Biochemist: A loop glutamate stands out on this target, a DUF861 domain-containing protein from an unclassified Mycolicibacterium, with several of the antibody's loops gathered around it.

The target is MKGSAMNVAAGQFRLEDAVLEPFELGPDALISGDPKLEIVALHRTADGTVLAGLFRSTPGEYYVSTPGDEVTLVRKGRLIITADDGSVVDVRSGDVYTLAKGVRYTFKVVEDLEDYFVSSNIDGPAS

The starting Fv is VH: QVQLTESGPGLVAPSQSLSITCTVSGFELYMFSVHWVRQPPGKGLEWLVVILQAGDTFYNSALKSRLSISKDNSKSQVFLKMNSLQTDDTAMYYCARGDPFQYWGQGTTLTVSS VL: DIELTQSPATLSVTPGDSVSLSCRASQSIGNRLHWYQQKSHESPRLLIKYASELMSGIPSRFSGSGSGTDFTLSINSVETEDFGMYFCQQSRGYPLTFGGGTKLEIK

Predicted starting complex, target first:
Amino acid sequence: MKGSAMNVAAGQFRLEDAVLEPFELGPDALISGDPKLEIVALHRTADGTVLAGLFRSTPGEYYVSTPGDEVTLVRKGRLIITADDGSVVDVRSGDVYTLAKGVRYTFKVVEDLEDYFVSSNIDGPAS
Amino acid sequence: QVQLTESGPGLVAPSQSLSITCTVSGFELYMFSVHWVRQPPGKGLEWLVVILQAGDTFYNSALKSRLSISKDNSKSQVFLKMNSLQTDDTAMYYCARGDPFQYWGQGTTLTVSS
Amino acid sequence: DIELTQSPATLSVTPGDSVSLSCRASQSIGNRLHWYQQKSHESPRLLIKYASELMSGIPSRFSGSGSGTDFTLSINSVETEDFGMYFCQQSRGYPLTFGGGTKLEIK
């Protein structure tokens, strides 16, 4: 339990009201297509170790790595994820996928994608 | 409200090292890249380096041997270091979010003179 | 490195004139070309992203066009607040590069 008074009220976010911002895909990450990526953070825990947000991408193929372990709900679209060992996951609306912290994946966005993600095990303040 | 603020030493002697900090607010360094761009007095813009969301870095090859970039996500800070400064490193140094660069700091001036 | 060549270097006009500024890339960059305005002693201001997408809050007299290697920023009926420097920037490949700039000044 943290030492000072905490706000214990439940938080609420209406996903339909979220305003996403452009997400930079660096030129070395792009494999093919002309995808447009957007992102927004909805909530970050006080210790900084968990982050929840929304991500969008139009079709294209690119590399992805994340600063934390990710659990992600596909709200819309279709995504094919390839790991460096060649394993493949093909996810669609309603599916959940996971990404391991610091691992590079290949994303192939097949249909306009919208993801709700929770990233955890993010490096926080020194303990 | 997205803000970036540079802070640095102002005046440095030749051959010394530069250390500049970009402090950000209104966004998470886990989610957005930060770039450094400099502008010599009366001249154009020169891109220096980026640190991406997951920590990958890419450097302008002309300056790569003298530059390093790092960040502390929890402190919302990005750090630029440049070694072996010369008088032609005199410039305004900006940090900027993402590419395309919608958000810029106000810049911090570095003067390199004896 | 991808070079961006801006022309003209200086453009002297009277308020109310319509103008076009050119940016040419040394190789194809698709639509990954962005335009900035910079006034004296200020940070650059993003006007247009991805060749033609006008940023929120930028007056509609600004527009961008082009793809591949040839890009144009147009200002329809220049206003006094439009005078300053204009830079193009490519994000197709590292290092990211800027054009040398076009100065828009009052005649």

Structural biologist: That is Glu24. Numbering runs sequentially along each chain; H: and L: mark the antibody's heavy and light chains, and target residues go unprefixed. All structures and outcomes here are computed, not measured.

Biochemist: What's H:H35F/L:L96I likely to do to binding?

Structural biologist: Likely diminish it. H:His35 hydrogen-bonds to Glu24, which phenylalanine cannot do, while L:Leu96 only grazes Pro27. The variant has no reliable pose, so blaming the lost bond is an inference.

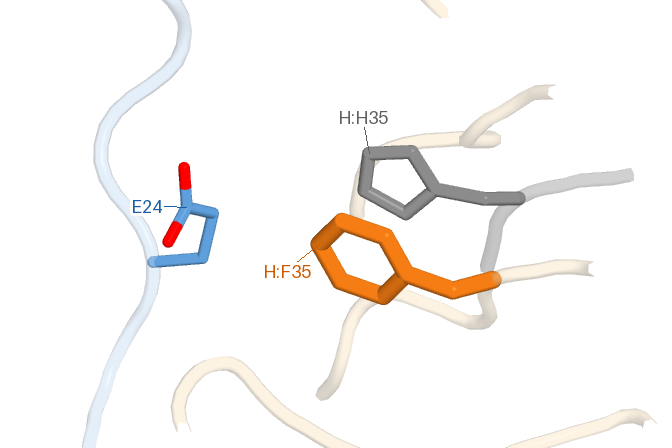
H:H35F beside Glu24, with the old side chain gray, the new one orange and target residues blue. Only one of the repeated predictions is pictured each time, with dashes for its possible hydrogen bonds; some don't hold up in repeat predictions, and the text doesn't count them.

Biochemist: Is L:Y94M harmful or helpful?

Structural biologist: Harmful, the prediction says. L:Tyr94, in the third light-chain loop, rests against Pro27 and Asp28. With methionine the binding mode becomes uncertain, perhaps because a flexible chain covers proline less well than a flat ring.

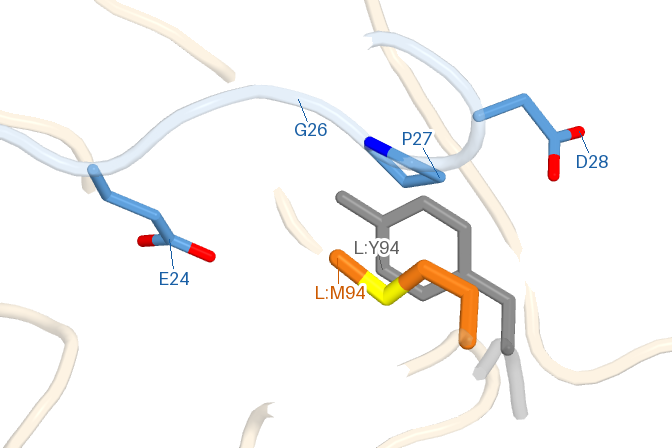
L:Y94M with Glu24, Gly26, Pro27 and Asp28.

Biochemist: Would H:E28D/L:Y50L make the binder better?

Structural biologist: Probably, yes, and it becomes the working design. The shorter H:Asp28 keeps the salt bridge to Arg44, though it loses the packing there. L:Leu50 brushes Lys36, where tyrosine had no steady contact, and H:Asn73 gains a hydrogen bond to Asp123. Neither swap can claim the credit alone.

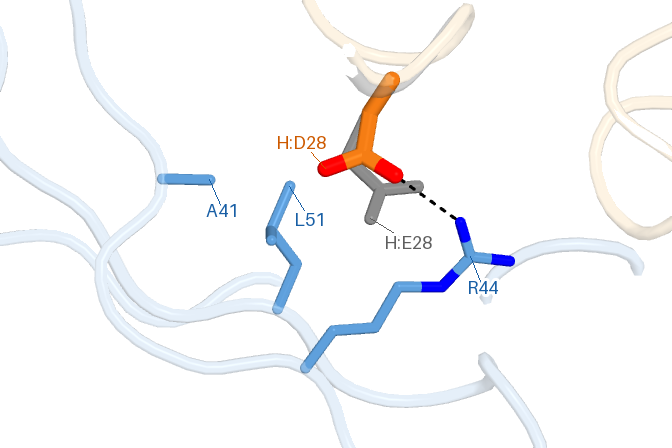
H:E28D with Ala41, Arg44 and Leu51.

Biochemist: So if I introduce H:G98L/H:D99R, does binding go down?

Structural biologist: Yes, it is predicted to drop sharply, with no dependable pose. In the third heavy-chain loop, H:Gly98 has no regular contact and H:Asp99 just reaches Glu24. Arginine suits that acid on paper, but two bulky additions may crowd or reshape the loop.

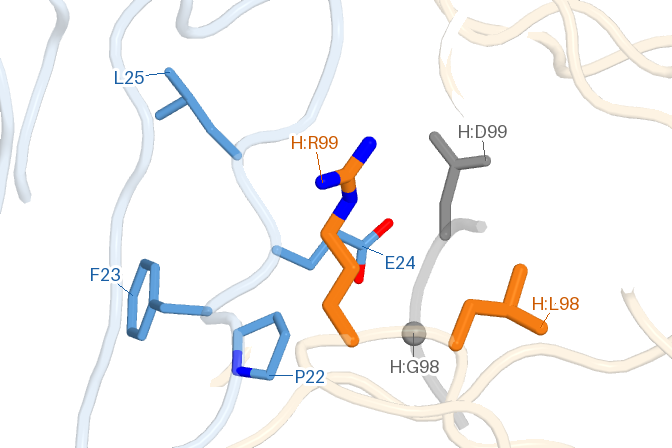
H:G98L/H:D99R overlaid on the earlier pose, with Pro22, Phe23, Glu24 and Leu25.

Biochemist: Is my colleague right that H:F58W/H:G98P binds more poorly than the working design?

Structural biologist: By the prediction, yes. H:Trp58 leans on Asp28 more fully than phenylalanine did, and H:Pro98, like glycine, makes no steady contact. But the hydrogen bonds from H:Tyr30 to Arg44 and H:Asn73 to Asp123 disappear, which may outweigh the added packing.

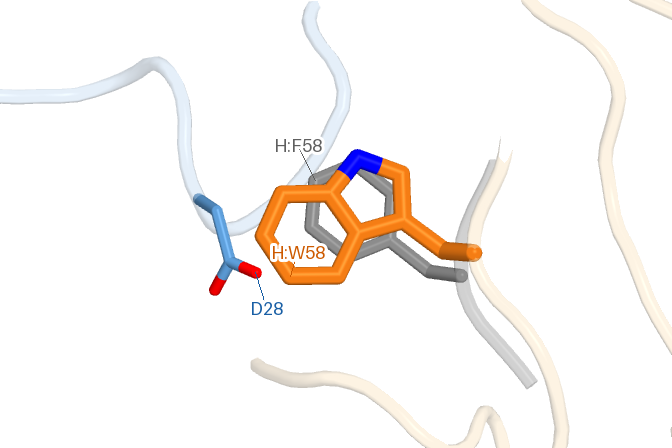
H:F58W beside Asp28.

Biochemist: What's H:Y30R/L:Y94F likely to do?

Structural biologist: Likely diminish binding greatly; no clear pose emerges. H:Tyr30, in the first heavy-chain loop, lies against Arg44, Leu51, Pro67 and Ile122 and hydrogen-bonds to Arg44 and Asp123. Arginine would trade that ring for a positive charge beside Arg44. L:Phe94 also removes a hydroxyl near Asp28, so the blame may be shared.

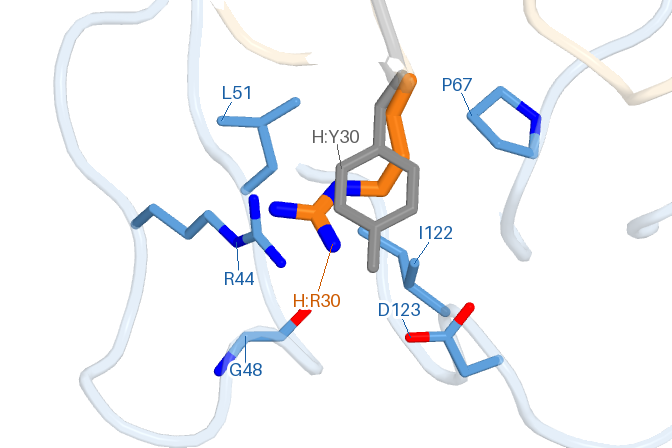
H:Y30R overlaid on the earlier pose, with Arg44, Gly48, Leu51, Pro67, Ile122 and Asp123.

Biochemist: Is L:R92N/L:Y94F harmful or helpful?

Structural biologist: Very harmful, apparently, with no trustworthy modelled pose. L:Arg92 only skims Pro27, whereas L:Tyr94 sits against Pro27 and Asp28. Both steps with phenylalanine fare badly, hinting that the hydroxyl matters, but neither isolates it.

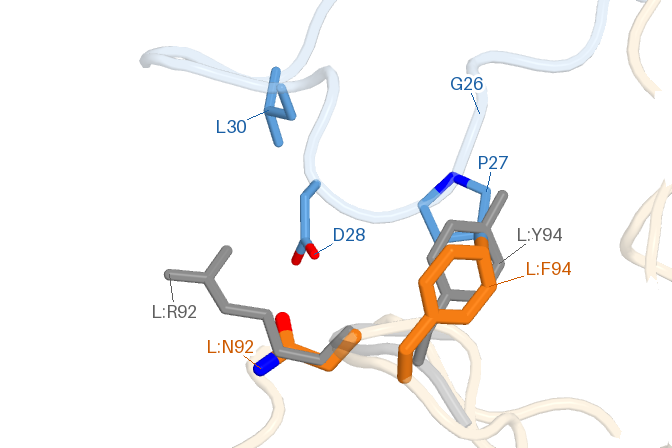
L:R92N/L:Y94F with Gly26, Pro27, Asp28 and Leu30.

Biochemist: Would H:S33I make the binder better?

Structural biologist: Probably not; it looks worse. Isoleucine packs on Glu24, where serine had no steady contact, and neighbors gain contacts along that target loop. However, H:Tyr30 leaves Pro67, H:Met31 leaves Phe117, and L:Glu53 loses its salt bridge to Lys36. The branched side chain may hold the antibody slightly out of position.

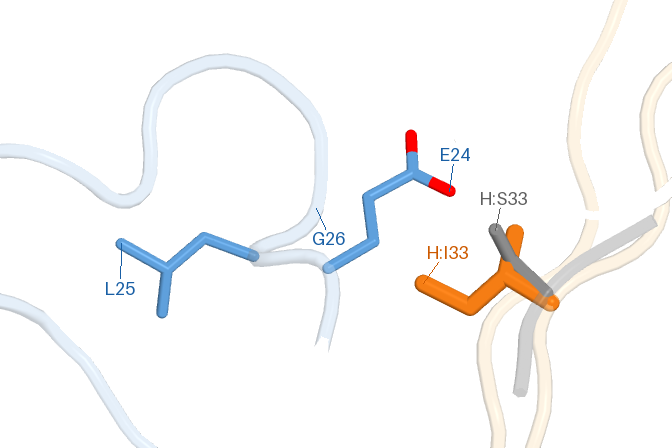
H:S33I with Glu24, Leu25 and Gly26.

Biochemist: If I introduce H:Y30T/H:M31N, does binding go down?

Structural biologist: Yes, steeply in the prediction, and the pose is uncertain. H:Met31 occupies a hydrophobic strand surface formed by Ile39, Ala41, Leu51 and Phe117. Polar asparagine presumably suits it poorly, and threonine is too small to span H:Tyr30's contacts.

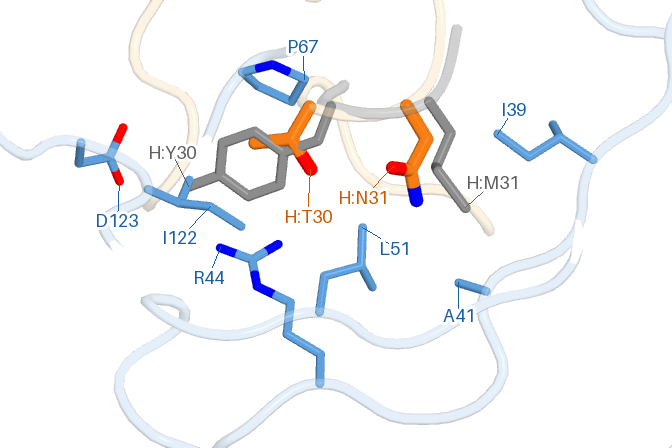
H:Y30T/H:M31N overlaid on the earlier pose, with Ile39, Ala41, Arg44, Leu51, Pro67, Ile122 and Asp123.

Biochemist: My colleague thinks H:M31L binds more poorly than the working design. Is that true?

Structural biologist: No, it is predicted to bind more strongly, so we keep it. Leucine retains Ile39, Ala41 and Leu51, adds Val40 and gives up Phe117. Still hydrophobic but less flexible than methionine, it may settle onto this patch more readily.

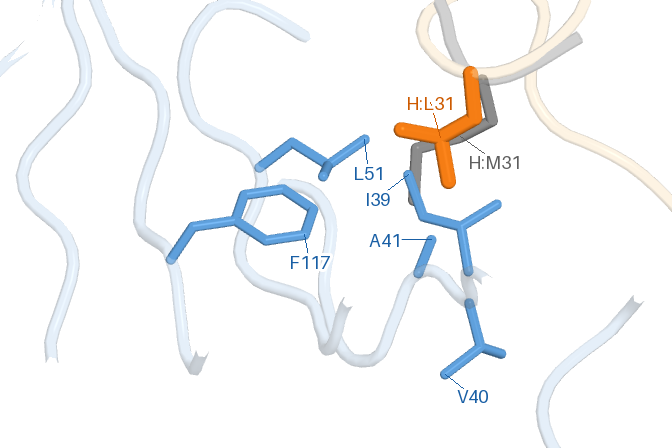
H:M31L with Ile39, Val40, Ala41, Leu51 and Phe117.

Biochemist: What's H:P100R/L:S91R likely to do to binding?

Structural biologist: Likely diminish it. H:Arg100 packs on Glu24 as proline did, and L:Arg91 forms a salt bridge to Glu24, where serine merely grazed Pro27. Yet H:Ala54 comes away from Ser65 and Thr66, suggesting that fitting two arginines costs contact elsewhere.

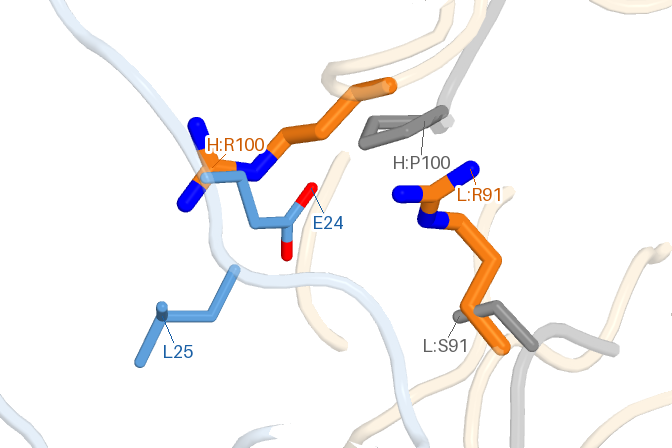
H:P100R/L:S91R with Glu24 and Leu25.

Biochemist: Is H:P100K/L:G93F harmful or helpful?

Structural biologist: Strongly harmful, as modelled. H:Lys100 keeps the packing on Glu24 and adds a backbone hydrogen bond to it, while L:Phe93 touches Pro27 as lightly as glycine did. But H:Asp99 now sits close to Glu24, acid against acid, and L:Arg32 loses its bond to the Leu25 backbone. Either could contribute.

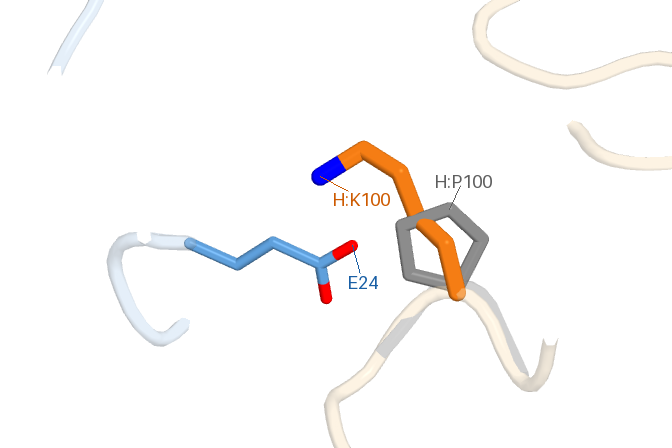
H:P100K beside Glu24.

Biochemist: Would H:D99L/L:R92K make the binder better?

Structural biologist: Probably, yes, by a wide margin, and it is our new working design. H:Asp99 only brushed Glu24 and Pro27; leucine packs on Glu24, and their backbones hydrogen-bond. L:Lys92 skims Pro27 as arginine did. L:Arg32 exchanges its Leu25 bond for a salt bridge to Glu24, L:Asn31 bonds to Asp34, and H:Phe58 settles on Asp28, although H:Pro100 leaves Glu24. Removing an acid beside Glu24 plausibly helps, but the swaps come together.

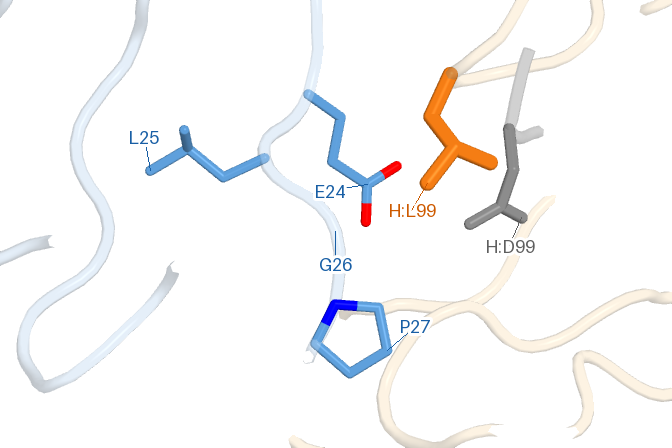
H:D99L with Glu24, Leu25, Gly26 and Pro27.

Biochemist: So if I introduce H:L99D/L:K92Q, does binding go down?

Structural biologist: Yes, a large drop is predicted. Aspartate loses the packing and backbone bond with Glu24, while L:Gln92 still just grazes Pro27. H:Gln53 gains Phe23, but contacts from H:Asp28 to Leu51, H:Leu31 to Phe117 and H:Phe58 to Asp28 vanish. This supports leucine's importance without proving it, since L:Lys92 changes too.

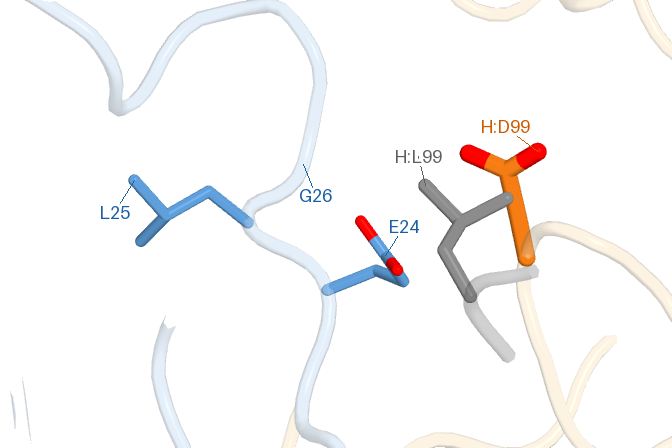
H:L99D with Glu24, Leu25 and Gly26.

Biochemist: Is it true, as my colleague thinks, that L:L50W binds more poorly?

Structural biologist: Yes, far more poorly in the prediction. Leucine lightly touches Glu24 and Lys36; tryptophan presses on Lys36, and the pose shifts. H:Ser33, H:His35 and H:Leu52 gain contacts with Glu24, but H:Leu31 loses Val40 and Phe117, and H:Asp28 loses Leu51. The large ring seems to lever the antibody away from the hydrophobic patch.

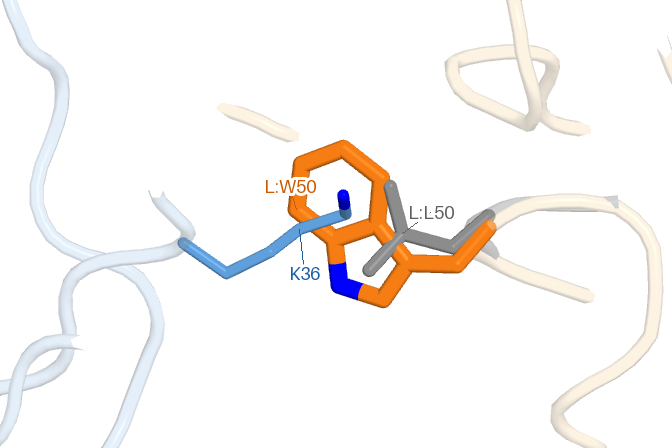
L:L50W beside Lys36, with the old binder laid onto the new pose.

Biochemist: Which design comes out best?

Structural biologist: The one carrying H:E28D/H:M31L/H:D99L/L:Y50L/L:R92K, predicted to bind far better than the start, with a confidently modelled interface.

Its sequence is VH: QVQLTESGPGLVAPSQSLSITCTVSGFDLYLFSVHWVRQPPGKGLEWLVVILQAGDTFYNSALKSRLSISKDNSKSQVFLKMNSLQTDDTAMYYCARGLPFQYWGQGTTLTVSS VL: DIELTQSPATLSVTPGDSVSLSCRASQSIGNRLHWYQQKSHESPRLLIKLASELMSGIPSRFSGSGSGTDFTLSINSVETEDFGMYFCQQSKGYPLTFGGGTKLEIK

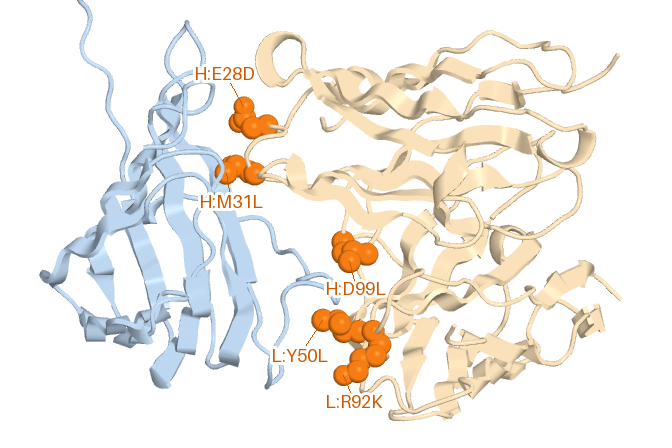
The final complex, target pale blue and binder pale orange, with side chains that differ from the start as orange spheres.

Biochemist: What does this target want from a binder?

Structural biologist: The predictions favor hydrophobic H:Leu31 on the Ile39 to Phe117 patch, H:Tyr30's ring across Arg44, Pro67 and Ile122, and L:Tyr94 covering Pro27 and hydrogen-bonding to Asp28. Glu24 suits uncharged H:Leu99 alongside it, with polar partners in L:Arg32, L:His34 and L:Ser91. Salt bridges complete the site: H:Asp28 to Arg44, H:Arg97 to Glu21, L:Arg32 to Asp34 and L:Glu53 to Lys36.

They argue against an acid at H:99, replacing either interface tyrosine, and extra bulk at H:33 or L:50. Variants that replace H:His35, H:Gly98 or H:Pro100 also fare worse, though always with a second swap. A new contact, even a salt bridge, is not favored when it pulls the rest of the interface away.